# Mutating a minibinder against a bacterial PqqD family protein

The target was a bacterial PqqD family protein.

Target sequence: MNKSKKSFKIADEVVVSKINDESVLLNLNTGIYFQVNDLGSFIISELSEFISLNSLQNKIMKNFDVTASECESDLLKFIEALEEKNLLHFQ

Starting minibinder: QSKEELIELILEALKKIVEFRRENAEEEEKRRGFRYFGADEENRRKLFFYVFESSEEELEKIEDERRFLRLLRRYRRLQ

This is the structural model for those sequences.
């Protein structure tokens, strides 16, 4: 699946809680939870509504000092991890 | 009483578990977490992140974890 052409958001059954600058995500159906650092927490906050990968990358680069290629690589890894753990809903 | 209130209680219990585990985590585990998600140890990019994952089976050993599971099971019964 080509993720660059899809929109995605946090799945409806997933709830998010902030702990300082980090976040924890809980899937209420599976009981599995994850903790992400401050950079992951920013990404999660932008996933409350459907967003494309390009728009999300632009928002990250606007708020963090990273190159486009580094952002794209790390973002894809992060999104793939969220998908593998059943934390995303795709449009 | 509502689903929303129950979710808040679940998240409060989860925060205590997460804070306890982070305060007692070994430094080695923190470094490995950074290494797994886009971290370059020499350059340390701003987008690196880590994941700590637990299943229900692992959570039964501590009282805070039992409370979390009871609340989560109650939430599931309301579906």

All structures and outcomes described here were computed, and none was measured.

## The second strand and its surroundings

The first trial combined K46G and F52Y, and the modelled interaction got stronger. In a binder loop, Lys46 had only grazed the target's Leu39, whereas Gly46 made a backbone hydrogen bond to the target's Glu70. On the binder's second strand, Tyr52 still lay against the target's Tyr33 and added a main-chain hydrogen bond with its Gln35, while binder Ser54 paired with the Tyr33 backbone. Better strand pairing may explain the gain, though neither mutation could be credited alone. Both entered the reference, the best design so far.

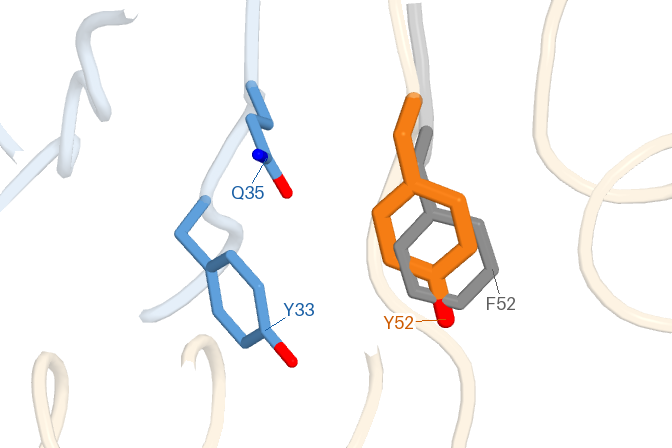
F52Y beside the target's Tyr33 and Gln35, with the old side chain gray, the new one orange and target residues blue. Throughout, dashed lines are the polar contacts of just the one model drawn; the text goes by what most predictions agree on, which may be fewer bonds.

R76E, in the binder's fourth helix, left the modelled interaction about unchanged and was not kept. Arg76 had hydrogen-bonded to the backbone of the target's Asn29, and glutamate found no lasting partner. That bond was apparently dispensable, or offset by a new contact between binder Phe68 and the target's Tyr33.

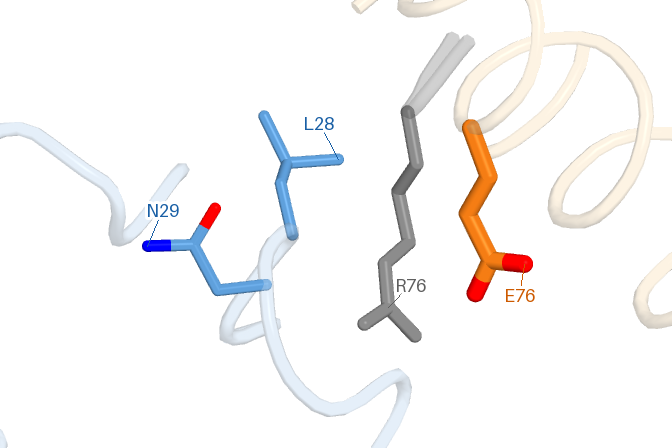
R76E near the target's Leu28 and Asn29.

F49K and Y75N together had a large negative predicted effect. On the second strand, Phe49 had sat among the target's Leu39, Gly40, Ile43, Asp74 and Phe78, while Tyr75 in the fourth helix had rested on the target's Leu28. The variant could not be placed with confidence. Losing aromatic rings from mostly nonpolar sites was a plausible cause, but the two losses could not be separated.

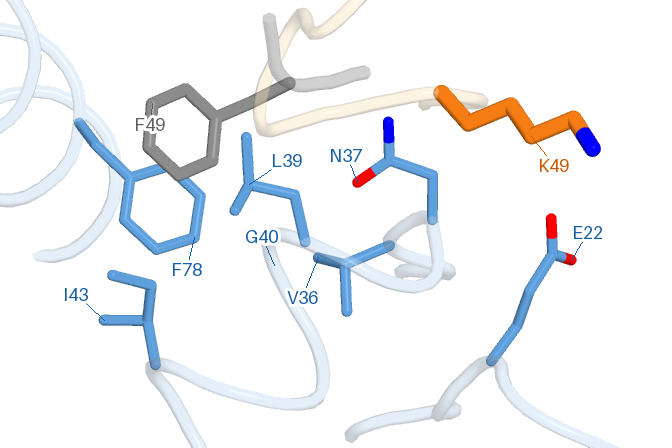
F49K laid onto the earlier design's pose, with target residues including Leu39, Gly40, Ile43 and Phe78.

With S54P, in the loop after the second strand, the modelled interaction weakened. Ser54 had touched the target's Tyr33 and hydrogen-bonded to its backbone, and proline kept none of this. Proline lacks both a hydroxyl and an amide hydrogen and restricts the chain, so it probably disrupted the end of the pairing.

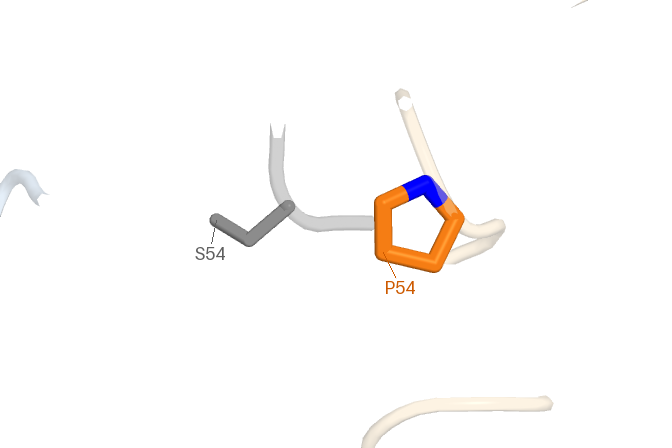
S54P, with the old binder laid onto the new pose and no target residue close enough to draw.

The predicted effect of Y52L was also negative. Binder Tyr52 had leaned on the target's Tyr33 and paired with its Gln35, but leucine hardly reached either. Since leucine can make the same main-chain bonds, the ring presumably helped hold the strand in position.

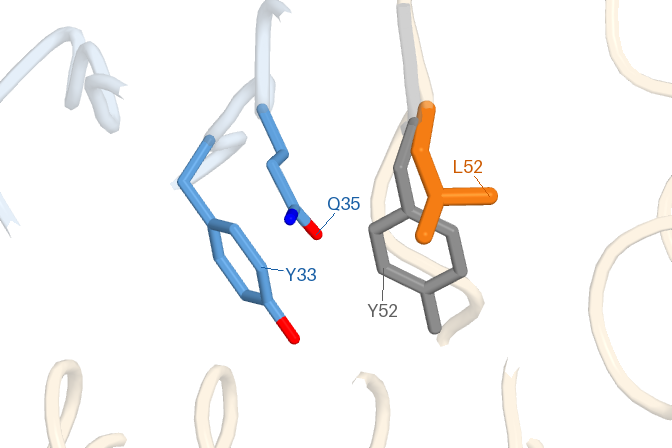
Y52L beside the target's Tyr33 and Gln35.

## The first helix and the middle of the strand

L11K made no appreciable difference to the modelled interaction, and the reference kept its leucine. In the binder's first helix, Leu11 had covered the target's Val15 and Ser17, and lysine retained only Ser17. The site was probably exposed enough for lysine's methylenes to make contact while its charge stayed in water.

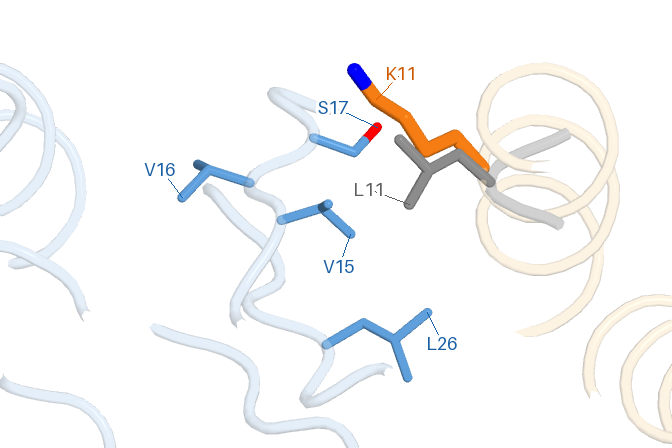
L11K with the target's Val15, Val16, Ser17 and Leu26.

V51E strengthened the modelled interaction. On the second strand, Val51 had contacted only the target's Phe34. Glutamate kept that contact, reached the target's Ile32 and Lys85, and formed a salt bridge with the lysine, apparently suiting a site with a charge beside nonpolar surface. The pose also shifted: binder Phe34 met the target's Lys85, binder Tyr36 met its Asp74 and Lys77, and binder Leu47 left its Ile60, Val66 and Cys71. V51E joined the reference.

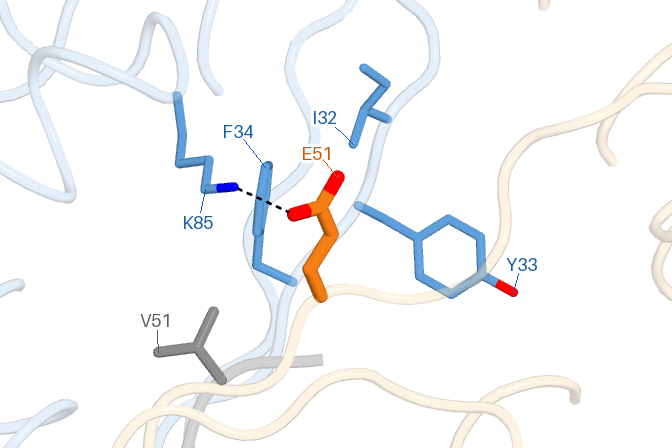
V51E with the target's Ile32, Tyr33, Phe34 and Lys85, the old binder laid onto the new pose.

## Charged positions in and around the interface

D64F, in the fourth helix, made the modelled interaction much weaker. Neither aspartate nor phenylalanine had a persistent target contact, although binder Phe48 lost its backbone hydrogen bond to the target's Asn37. The contacts did not explain so large a change.

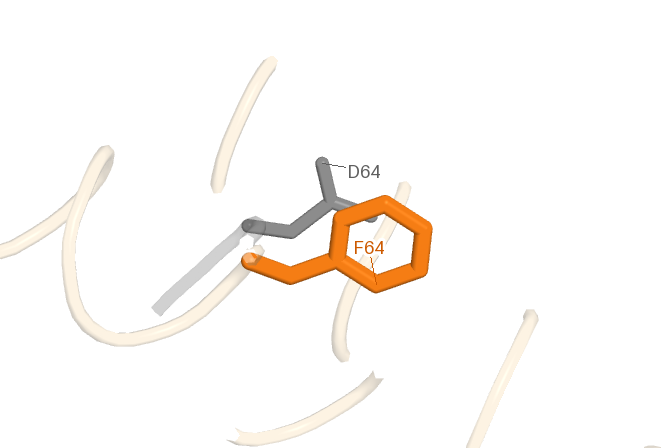
D64F, with no target residue close enough to draw.

R35E, on the binder's first strand, had a strongly negative predicted effect. Neither side chain engaged the target, but the flanking binder residues lost contacts, Phe34 with the target's Lys85 and Tyr36 with its Phe78. Reversing the charge may have unsettled this strand.

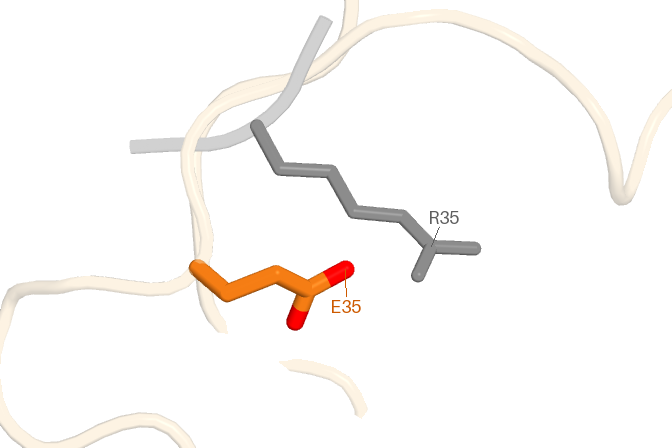
R35E, with the old binder laid onto the new pose and no target residue near enough to show.

After E51K, the modelled interaction was far weaker. Binder Glu51 had bridged to the target's Lys85 and touched its Ile32 and Phe34, while lysine held no stable contact. The first strand also lost contacts with the target's Lys77, Phe78 and Lys85. Repulsion from Lys85 would fit the whole series here: acidic was best, neutral valine next and basic worst.

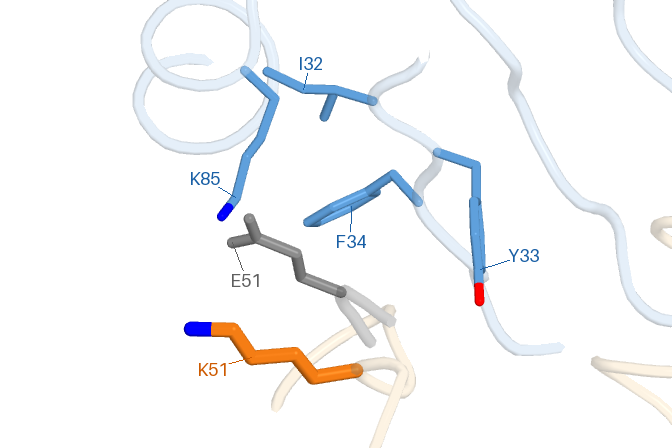
E51K with the target's Ile32, Tyr33, Phe34 and Lys85.

E65K, in the fourth helix, gave a negative predicted effect. Neither residue contacted the target consistently, and binder Val18 lost touch with the target's Tyr33. The cause was unclear and presumably indirect.

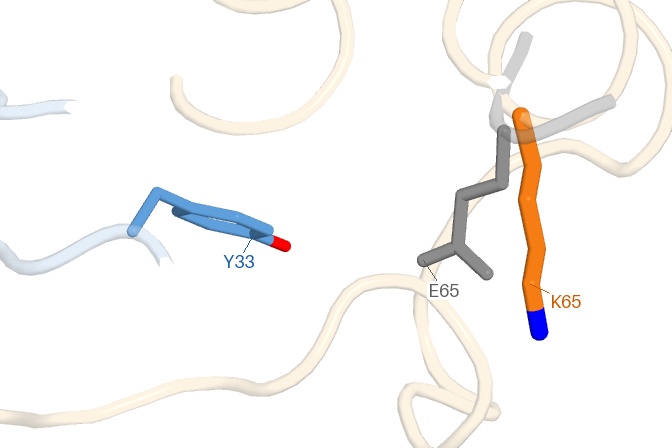
E65K near the target's Tyr33.

## The helices and strand side chains

Pairing L11V with Y50R weakened the modelled interaction greatly. Binder Val11 kept the target's Val15 but not Ser17. On the second strand, Tyr50 had made a main-chain hydrogen bond with the target's Gln35, which Arg50 lost, and the pose moved. The earlier tolerance of lysine at position 11 cast suspicion on Y50R, though valine there was never tested alone.

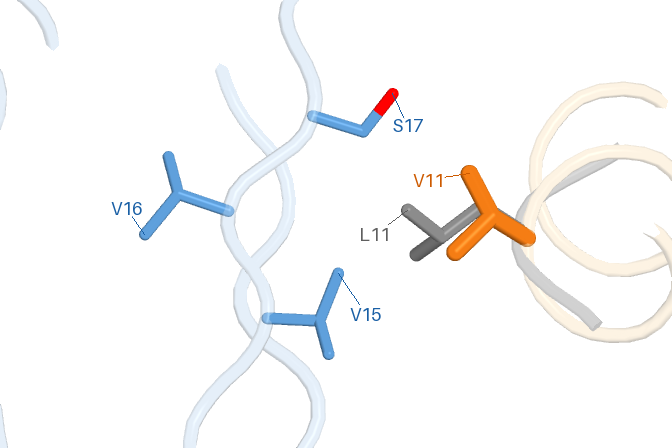
L11V with the target's Val15, Val16 and Ser17.

For L59A, in the binder's third helix, the predicted effect was positive. Leu59 had merely brushed the target's Tyr33, and alanine made no regular contact. Elsewhere, binder Val18 gained the target's Gln35, Glu53 gained its Ile32 and Leu72 its Gly31, while Tyr52 lost a hydrogen bond to Gln35. The smaller side chain may have let the surrounding binder settle more closely. L59A was carried into the reference.

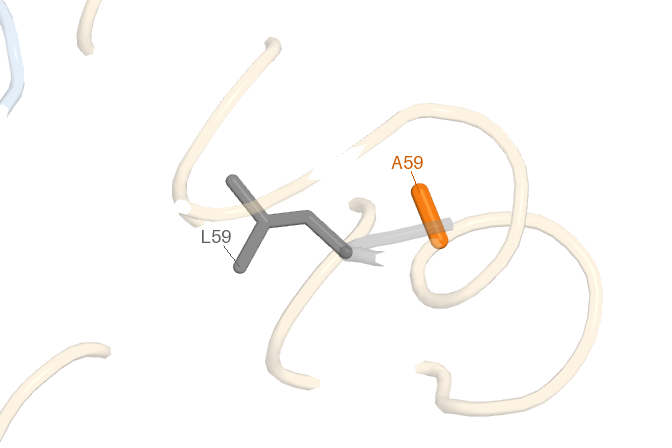
L59A, with the old binder laid onto the new pose and no target residue within drawing range.

F49L made the modelled interaction weaker. In this reference, binder Phe49 occupied a site formed by the target's Phe34, Val36, Phe78, Leu82, Lys85 and Leu87. Leucine reached only Phe34, Ala81 and Leu82. Being hydrophobic was apparently not enough, and the site seemed to need the bulk of the ring.

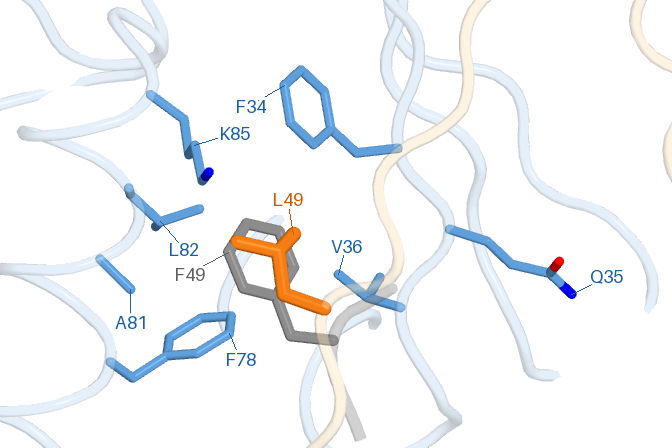
F49L among target residues including Phe34, Val36, Phe78, Ala81, Leu82 and Lys85.

A13L with Y50A produced a large negative predicted effect. Position 13, in the first helix, stayed clear of the target with either side chain, and Ala50 preserved the main-chain bond with the target's Gln35. Yet binder Phe34 and Tyr36 lost the target's Lys85 and Phe78, respectively. Either mutation might have disturbed the binder's own packing.

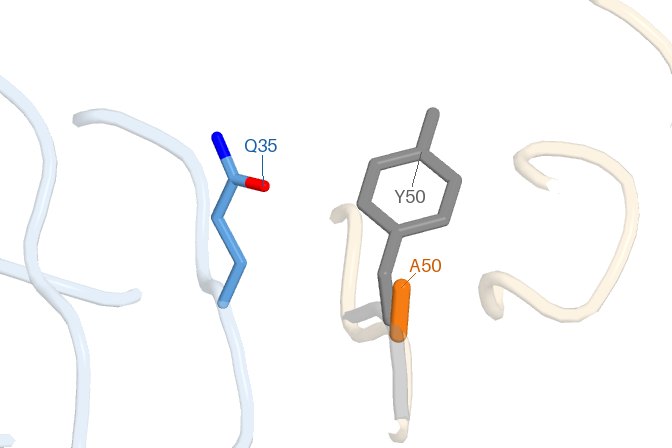
Y50A opposite the target's Gln35, in the variant with A13L.

When F49L was combined with E53D, the modelled interaction became much weaker. Binder Leu49 made the same reduced contacts as before. In the loop after the strand, Glu53 had lain against the target's Ile32, which the shorter aspartate scarcely reached. Since F49L alone had cost less, shortening this side chain probably added to the loss.

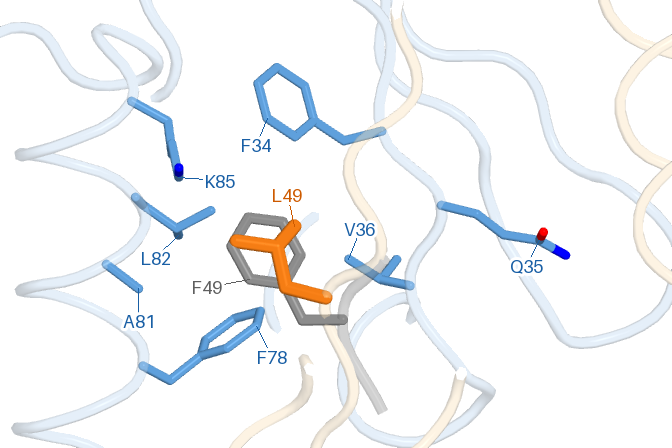
F49L in the variant with E53D, among target residues including Phe34, Val36, Phe78 and Leu82.

R21L, in the first helix, had a negative predicted effect. Arg21 had hydrogen-bonded to the target's Tyr33, whereas leucine offered only nonpolar contact, and nearby binder Val18 lost the target's Ile19 and Gln35. The polar link may have helped position the helix.

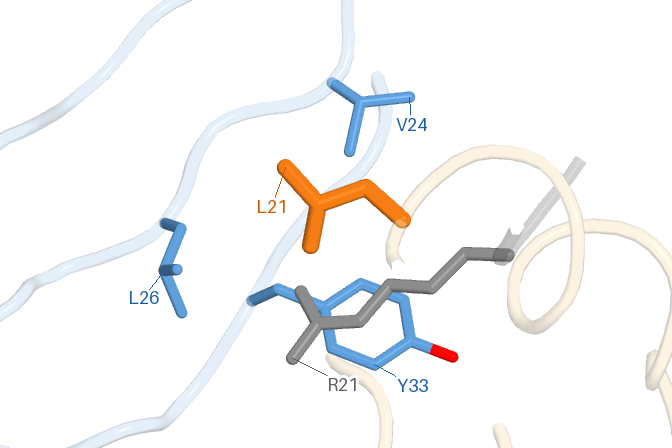
R21L with the target's Val24, Leu26 and Tyr33, the old binder laid onto the new pose.

R21L together with Y50A left the modelled interaction far weaker. Binder Leu21 made only a glancing contact with the target's Tyr33. Ala50 again kept its main-chain bond to the target's Gln35, and again the first strand lost contacts, here with the target's Asp74, Lys77 and Lys85. The drop exceeded that of R21L alone, suggesting that the Tyr50 ring mattered, perhaps by supporting the first strand.

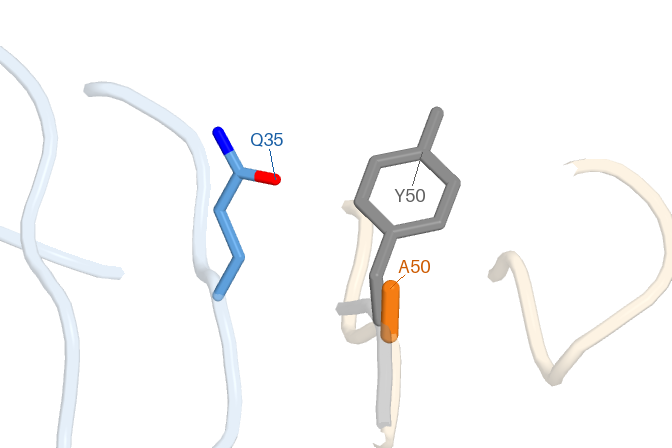
Y50A opposite the target's Gln35, in the variant with R21L.

The predicted effect of Y75R was strongly negative. Arginine still touched the target's Leu28, as tyrosine had, but binder Leu72 in the same helix lost the target's Leu28 and Gly31. A flexible, charged chain probably seated the helix less well than a ring, consistent with the earlier variant containing Y75N.

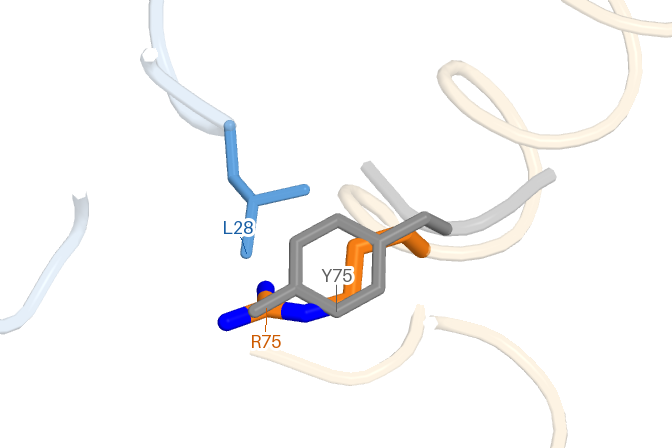
Y75R beside the target's Leu28.

## The whole interface

The best design carried K46G, V51E, F52Y and L59A. Its modelled interaction was far stronger than that of the starting design, and its interface was predicted with confidence.

Final sequence: QSKEELIELILEALKKIVEFRRENAEEEEKRRGFRYFGADEENRRGLFFYEYESSEEEAEKIEDERRFLRLLRRYRRLQ

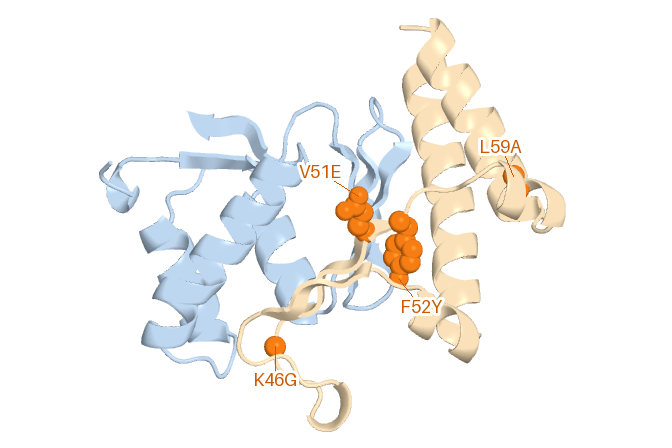
The final complex, with the target pale blue, the binder pale orange and side chains that differ from the start as orange spheres.

The predictions favored a binder strand, residues 48 to 52, paired with the target's backbone from Tyr33 to Asn37. Along it they favored phenylalanine at 49 for the hydrophobic site around the target's Phe78, glutamate at 51 facing its Lys85, a ring at 52 against its Tyr33, and probably tyrosine at 50. Beyond the strand, they preferred Arg21 to bond with the target's Tyr33, Tyr75 over its Leu28, a small residue at 59, and probably the reach of Glu53 toward its Ile32. Binder Phe34, Tyr36, Phe37 and Leu47 covered the target's helices, and Leu14, Val18 and Phe68 its strands, though none was mutated.

Binder positions 11 and 76 tolerated lysine and glutamate, respectively. The predictions disfavored replacing the interface rings with nonaromatic side chains, a positive charge at 51 and proline at 54. They also disfavored the mutations tried at binder Arg35, Asp64 and Glu65, so a residue without target contacts was not necessarily free to change.